How can a binder grip a surface that sets an exposed tryptophan among arginines, lysines and glutamates? The aromatic ring invites nonpolar company, while its charged neighbors are costly to bury without partners. This is the problem posed by a site of loops and strands on the UPF0235 protein HVN35_01075, from Methanobacteriaceae.

Target sequence: MNRVQSTAKGITVNIEVSPNSSKFQITGYNQWRQTLEVKIKAPPSKGKANKEIMKEFSKLTGYETEIVSGHKSRRKTLRINGITEQSFVNILKKLKIDL

The starting design is a helical minibinder of 83 residues: GGEEEEEAEDEAEIRRMLREDLRFLRRFMASMSPAEQRRAARRMGRQYMRDLRRLFPSQDLRGIRRELRRSLRRILRELAAAQ

Co-folded model of the target and the binder:
Amino acid sequence: MNRVQSTAKGITVNIEVSPNSSKFQITGYNQWRQTLEVKIKAPPSKGKANKEIMKEFSKLTGYETEIVSGHKSRRKTLRINGITEQSFVNILKKLKIDL
Amino acid sequence: GGEEEEEAEDEAEIRRMLREDLRFLRRFMASMSPAEQRRAARRMGRQYMRDLRRLFPSQDLRGIRRELRRSLRRILRELAAAQ
């Protein structure tokens, strides 16, 4: 489902990315920085890491994910189009991650 | 780029992160009591260094740790003065 438009449908989320891991994994949430902690398999090179992140978050949520800032940084902002905040929170709760 | 170039880029990123994070941490602590602020600064400072070691495992973080400690002491002093 790809609703990329000016309506307020979807969410943004800030993430911190640890590269060169053995598997993709959302490992926690930092309350004072308000960021998800994410491990990825790709090395820190910008193209591979960004592709893995968009693919894995789209697979996890069922919605299209794009990076809207931080393309060259370990800190990135994602937009997940079409998902509600509650659905995303529920997905994270299944992974034992509380926002 | 080479190894030296990657270290310089990582160090620059760490310092940008530190500046941003200190602003967030100050805001987060501003509503706490002074005793709570001191406890939060110690706990969150230790966690922050663990996070940086995870994000940047090959970086020498000793200078960053010293800067973090100095900055947290300054923030605590400034928050106390604003009471």

All structures and binding effects here are predicted by computer rather than measured. Each trial mutates the binder, starting from the best design so far, and is judged against that design.

Q: The first trial is Phe56→Tyr, at a loop residue that rests against the target's Arg74. Do you expect it to push affinity up or down?

A: Down, by prediction. The variant cannot be placed reliably on the target, so its contacts are unknown. The added hydroxyl may be hard to accommodate where a plain ring fits.

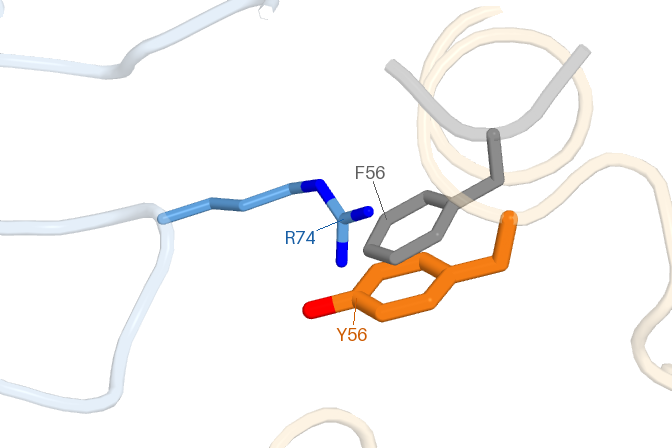
Phe56→Tyr is shown with the old side chain in gray, the new one in orange and the target's Arg74 in blue. Here and below, any dashes link polar atoms that lie close in one sampled model; some don't hold up in repeat predictions, and the text doesn't count them.

Q: Binder Leu25, in helix 1, touches the target's Trp32. Binder Leu55, in helix 2, touches target Ser18 and makes a backbone hydrogen bond to Arg74. Does the Leu25→Ile/Leu55→Phe variant lose affinity?

A: Yes, much of the predicted affinity is lost. No dependable binding arrangement emerges. Isoleucine's branching near the backbone or phenylalanine's bulk could spoil the fit, but their effects cannot be separated.

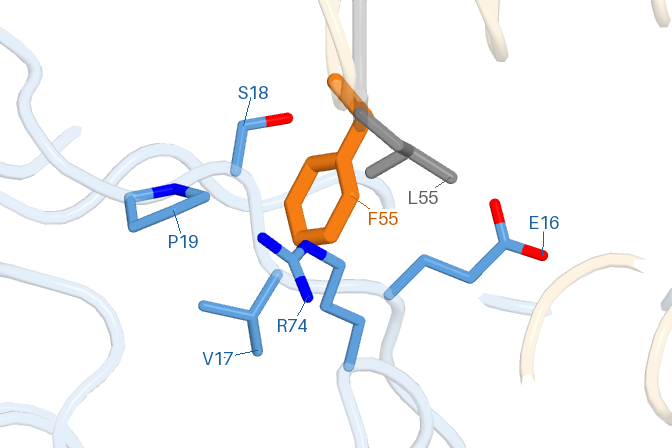
Leu55→Phe is overlaid on the earlier design's pose, near target Glu16, Ser18 and Arg74.

Q: If the binder carries Leu55→Met alone, replacing that same neighbor of target Ser18 and Arg74, does binding get stronger?

A: Yes, it is predicted to get stronger, and the mutation is carried forward. Met55 keeps the backbone hydrogen bond and now lies against the target's Glu16 and Arg74. A flexible, unbranched side chain probably suits the hydrocarbon stems of these charged residues. The gain comes even though binder Glu20 loses its salt bridge to target Arg75, and binder Asp51 now sits near the like charge of target Glu16.

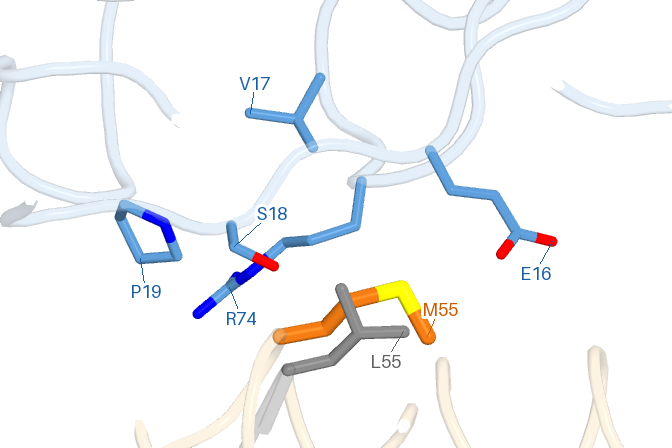
Leu55→Met is shown with target Glu16, Ser18 and Arg74.

Q: Binder Phe24, in helix 1, leans on the target's Trp32 and Arg33, while Leu72, in helix 3, has no lasting target contact. Which way do you think Phe24→Leu/Leu72→Met moves affinity?

A: Up, by a large predicted margin, and both mutations are kept. Leu24 touches only Trp32, Met72 still has no lasting contact, and binder Arg54 loses both its hydrogen bond to target Ser18 and its closeness to the like-charged Arg33. A better fit against the tryptophan is plausible, although Met72 could contribute through the binder's own packing.

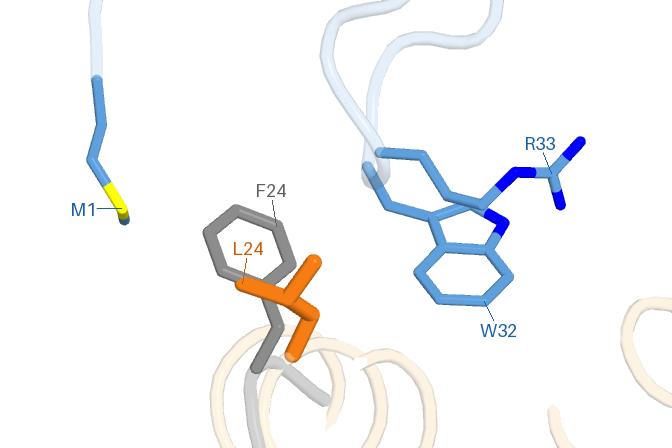
Phe24→Leu is shown with target Met1, Trp32 and Arg33.

Q: In helix 1, Asp21 touches the target's Trp32 and Arg33 and forms a salt bridge with its Arg75. Does the Asp21→Glu variant lose affinity?

A: Yes, computed affinity falls sharply. The complex has no trustworthy geometry. Since the charge is unchanged, the extra methylene is the likely cause, perhaps carrying the carboxylate past its best position.

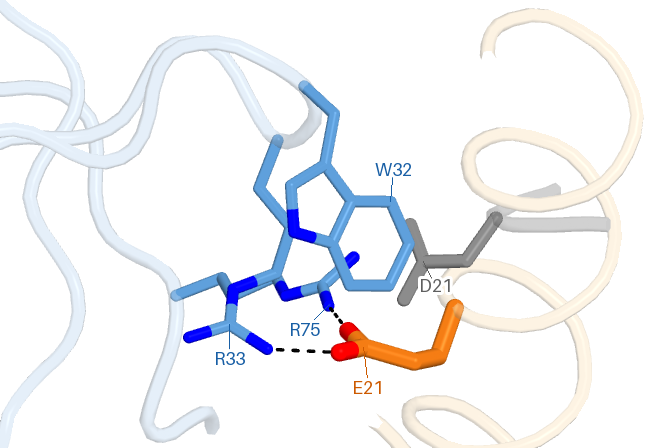
Asp21→Glu is shown with target Trp32, Arg33 and Arg75.

Q: Glu13, also in helix 1, rests on the target's Ser73 and hydrogen-bonds to it and to the backbone of Arg74. With Glu13→Leu, does binding get stronger?

A: No, it is predicted to weaken greatly instead. The variant finds no convincing placement. Leucine's side chain cannot form hydrogen bonds, so a polar anchor on this target loop is probably lost.

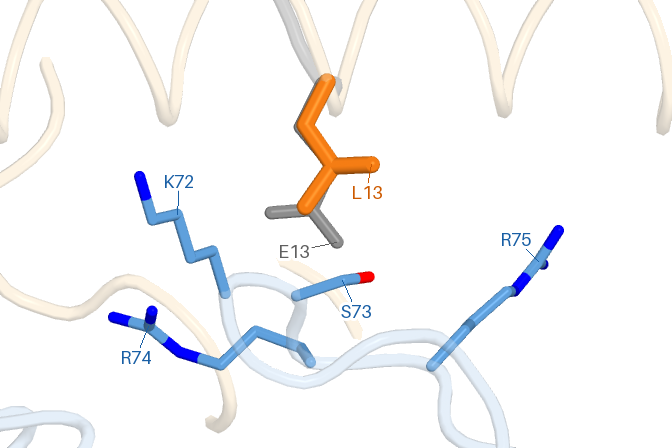
Glu13→Leu is overlaid on the earlier design's pose, beside target Lys72, Ser73, Arg74 and Arg75.

Q: The next trial, Glu13→His/Leu25→Phe, replaces that hydrogen-bonding partner of target Ser73 and Arg74, along with a leucine touching target Trp32. Does affinity go up or down?

A: Far down, in the prediction. The new contacts cannot be assigned with confidence. Histidine may fail to reproduce glutamate's reach and charge, phenylalanine may crowd the tryptophan, or both.

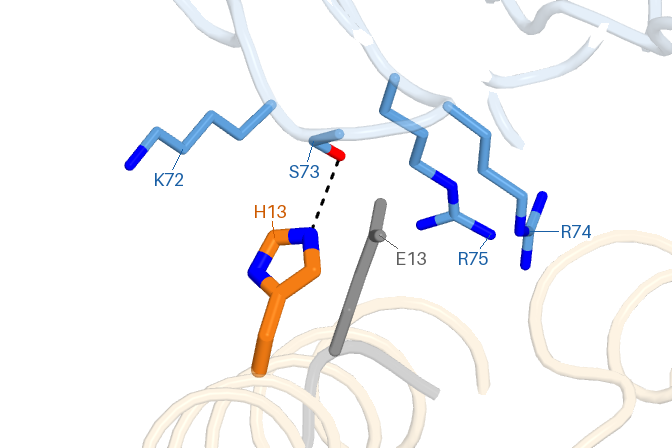
Glu13→His is shown with target Lys72, Ser73, Arg74 and Arg75.

Q: Met17, in helix 1, lies against the target's Arg75. Does the Met17→Tyr variant lose affinity?

A: Yes, modelled affinity is lost. Yet Tyr17 still touches Arg75 and adds hydrogen bonds to target Ser73 and the backbone of Arg74 and Arg75, while binder Glu20 regains its salt bridge. The contacts do not explain the loss, a reminder that extra hydrogen bonds need not improve a design.

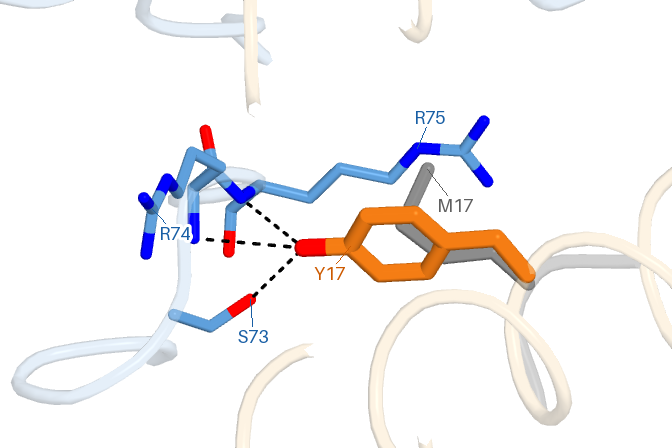
Met17→Tyr is shown with target Ser73, Arg74 and Arg75.

Q: Binder Met17 touches target Arg75, and Tyr48, in helix 2, presses against target Trp32 and Arg33. If the binder carries Met17→His/Tyr48→Gln, does it bind more strongly?

A: No, predicted binding is much weaker. His17 stays on Arg75, but Gln48 touches only Trp32, and binder Met55 leaves target Glu16. Binder Glu13, Glu20 and Asp21 gain salt bridges to target Arg74, Arg75 and Arg33, respectively. These apparently cannot make up for the nonpolar surface given up at one or both mutated positions.

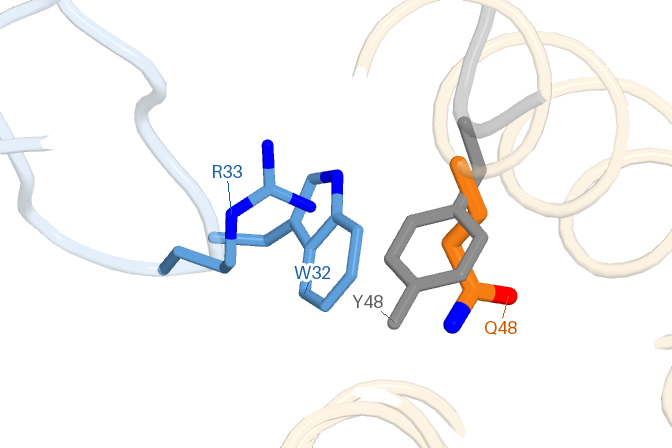
Tyr48→Gln is shown with target Trp32 and Arg33.

Q: Glu11, in helix 1, has no persistent target contact, and Arg54, in helix 2, only grazes the target's Ser18, Pro19 and Lys39. In your view, does Glu11→Ala/Arg54→Glu raise or lower affinity?

A: It raises predicted affinity, and both mutations join the best design so far. The contacts are essentially unchanged, so they offer no explanation. A negative charge may be more welcome near Lys39, and alanine may steady the helix, but neither mutation is tested alone.

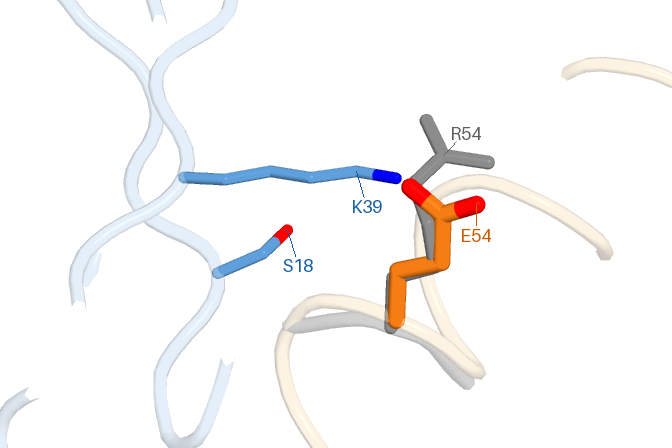
Arg54→Glu is shown with target Ser18 and Lys39.

Q: Binder Leu25 touches target Trp32, while binder Met55 lies on target Glu16 and Arg74, with a backbone hydrogen bond to the latter. Does the Leu25→Trp/Met55→Asn variant lose affinity?

A: Yes, the computed loss is large. No reliable complex is found. Tryptophan could be too bulky at position 25, and short, polar asparagine is probably a poor substitute for methionine's packing.

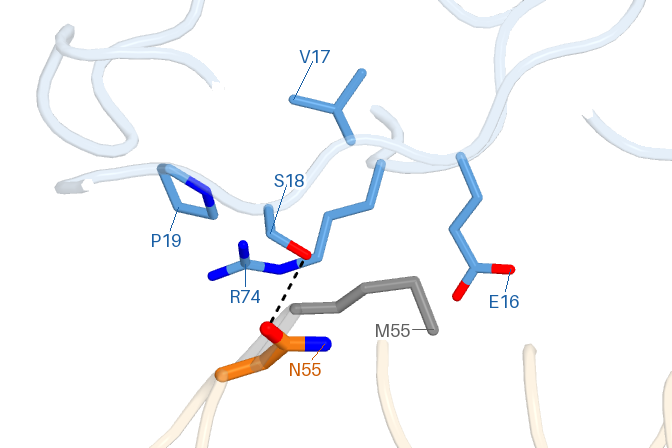
Met55→Asn is shown with target Glu16, Ser18 and Arg74.

Q: The binder's Leu24 and Phe56 sit against the target's Trp32 and Arg74, respectively. Does Leu24→Phe/Phe56→Leu strengthen binding?

A: No, it is expected to weaken binding severely. The variant's position on the target is uncertain. Restoring Phe24 undoes part of an earlier favorable pair, but removing the ring at position 56 could also account for the result.

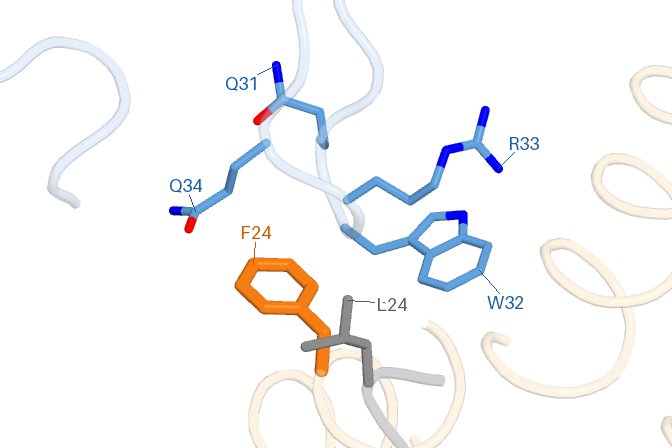
Leu24→Phe is shown with target Gln31, Trp32, Arg33 and Gln34.

Q: Leu24 from helix 1 and Met44 from helix 2 both meet the target's Trp32. Do you think Leu24→Ile/Met44→Ala pushes affinity up or down?

A: Down, according to the prediction. Both new residues still touch Trp32. Alanine offers less surface and isoleucine a different shape, so the fit around the ring may loosen even though contact persists.

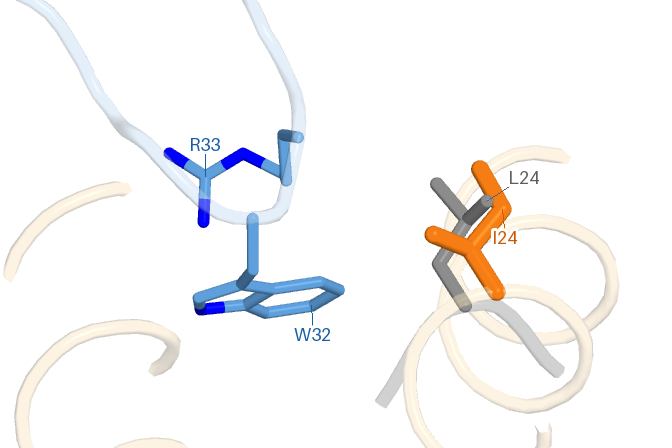
Leu24→Ile is shown with target Trp32 and Arg33.

Q: This trial makes Phe56→Leu by itself, replacing the ring that rests on target Arg74. Does the variant lose affinity?

A: Yes, predicted affinity drops steeply. Leu56 has no stable hold on the target. Binder Asp10 also loses its salt bridge to Arg74, and binder Glu13 lets go of target Ser73. The flat ring may support the arginine, perhaps through a cation–π interaction, and so help organize nearby contacts. This mutation could alone explain the preceding loss with Leu24→Phe/Phe56→Leu.

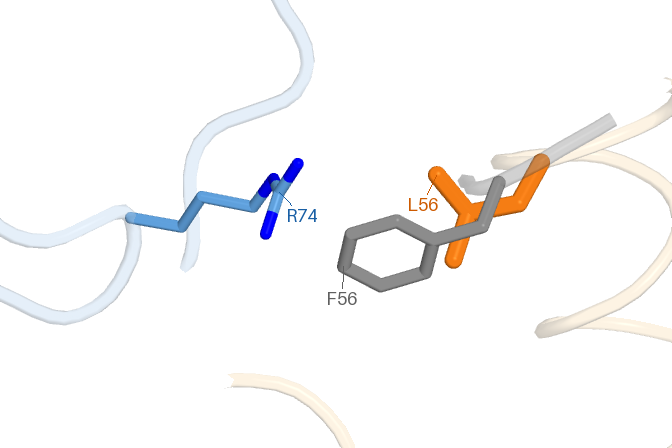
Phe56→Leu is shown beside target Arg74, with the old binder superimposed on the new pose.

Q: Binder Met17 touches target Arg75, and the binder's loop residue Pro57 touches target Pro19. If the binder carries Met17→Leu/Pro57→Tyr, does binding get stronger?

A: No, modelled binding becomes far weaker. Leu17 remains on Arg75, but Tyr57 makes no consistent target contact. Target Arg33 gains a salt bridge with binder Asp21 and loses its packing with binder Tyr48. Proline's rigidity may shape the loop for contact, though a cost from Leu17 cannot be excluded.

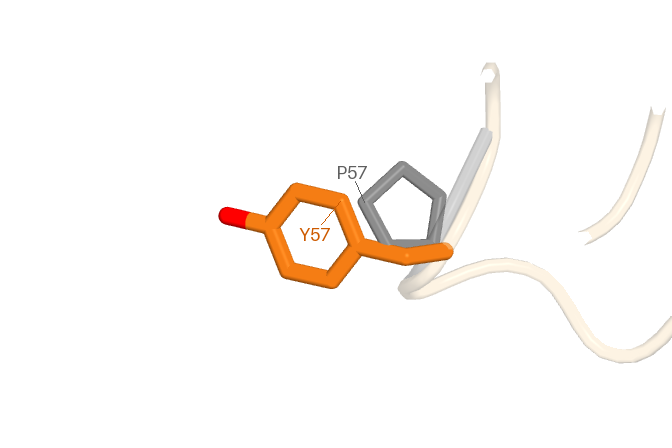
Pro57→Tyr is shown with the old binder superimposed on the new pose and no target residue near enough to draw.

Q: Phe28, in helix 1, lies against target Trp32, while binder Glu54 just brushes target Ser18, Pro19 and Lys39. Which direction do you expect affinity to take with Phe28→Val/Glu54→Val?

A: Down, as computed. Val28 scarcely reaches Trp32, and Val54 brushes only Ser18 and Pro19. The loss may reflect less cover for the tryptophan, a missing attraction to Lys39, or valine's poor fit in helices.

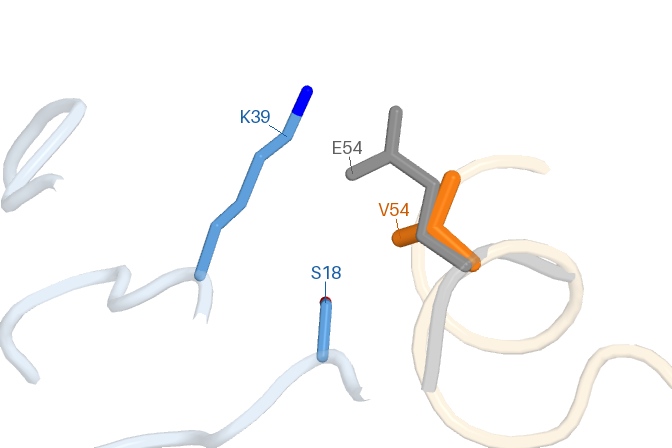
Glu54→Val is shown with target Ser18 and Lys39.

Q: The binder's Leu24 and Phe28 both adjoin the target's Trp32. Does the Leu24→Ile/Phe28→Glu variant lose affinity?

A: Yes, a loss is predicted. Ile24 maintains contact, but Glu28 hardly meets the ring. Both replacements of Phe28 thus reduce contact with Trp32, suggesting that a large nonpolar side chain helps here, although each comes with a second mutation.

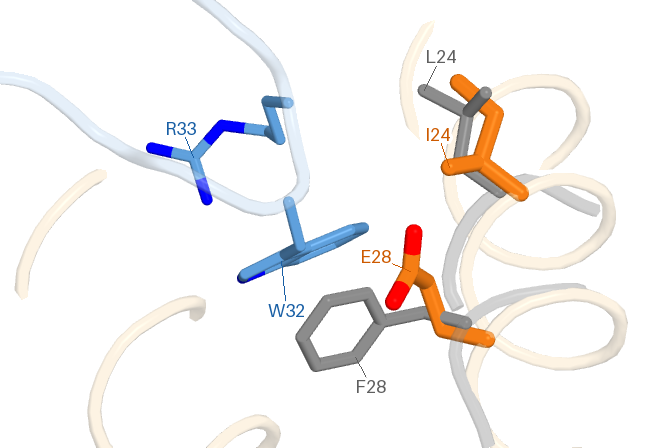
Leu24→Ile/Phe28→Glu is shown with target Trp32 and Arg33.

The best design overall comes from the tenth trial and carries Glu11→Ala/Phe24→Leu/Arg54→Glu/Leu55→Met/Leu72→Met. It is predicted to bind far better than the starting design, with a confidently modelled interface.

Final sequence: GGEEEEEAEDAAEIRRMLREDLRLLRRFMASMSPAEQRRAARRMGRQYMRDLREMFPSQDLRGIRRELRRSMRRILRELAAAQ

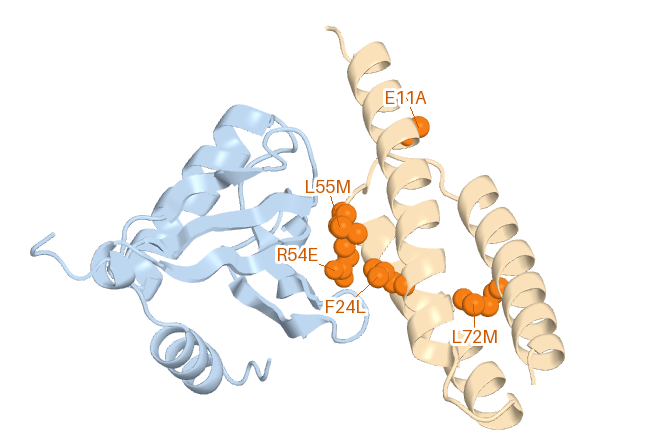
The whole final complex shows the target in pale blue, the binder in pale orange and the side chains that differ from the start as orange spheres.

The predictions favor a binder that surrounds the target's Trp32 with nonpolar and aromatic side chains: Leu24, Leu25 and Phe28 from helix 1, and Met44 and Tyr48 from helix 2. Mutations at these positions all come in pairs, so the individual preferences remain tentative.

They also favor giving each of the site's arginines both an acid and a surface to lie against. Target Arg75 has binder Asp21 and Met17, target Arg33 has binder Asp51 and Tyr48, and target Arg74 has binder Asp10, Met55 and Phe56. Asp10 also pairs with target Lys46, and binder Pro57 meets target Pro19. Single mutations give the clearest support for a hydrogen-bonding glutamate at 13, a short aspartate at 21, flexible methionines at 17 and 55, and a plain phenyl ring at 56.

The predictions argue against making position 13 nonpolar, lengthening the acid at 21, placing tyrosine at 17 or 56, or removing the ring at 56. Less certainly, they discourage replacing Pro57 or putting small or polar side chains at 28, 44 and 48, where the binder covers the target's tryptophan.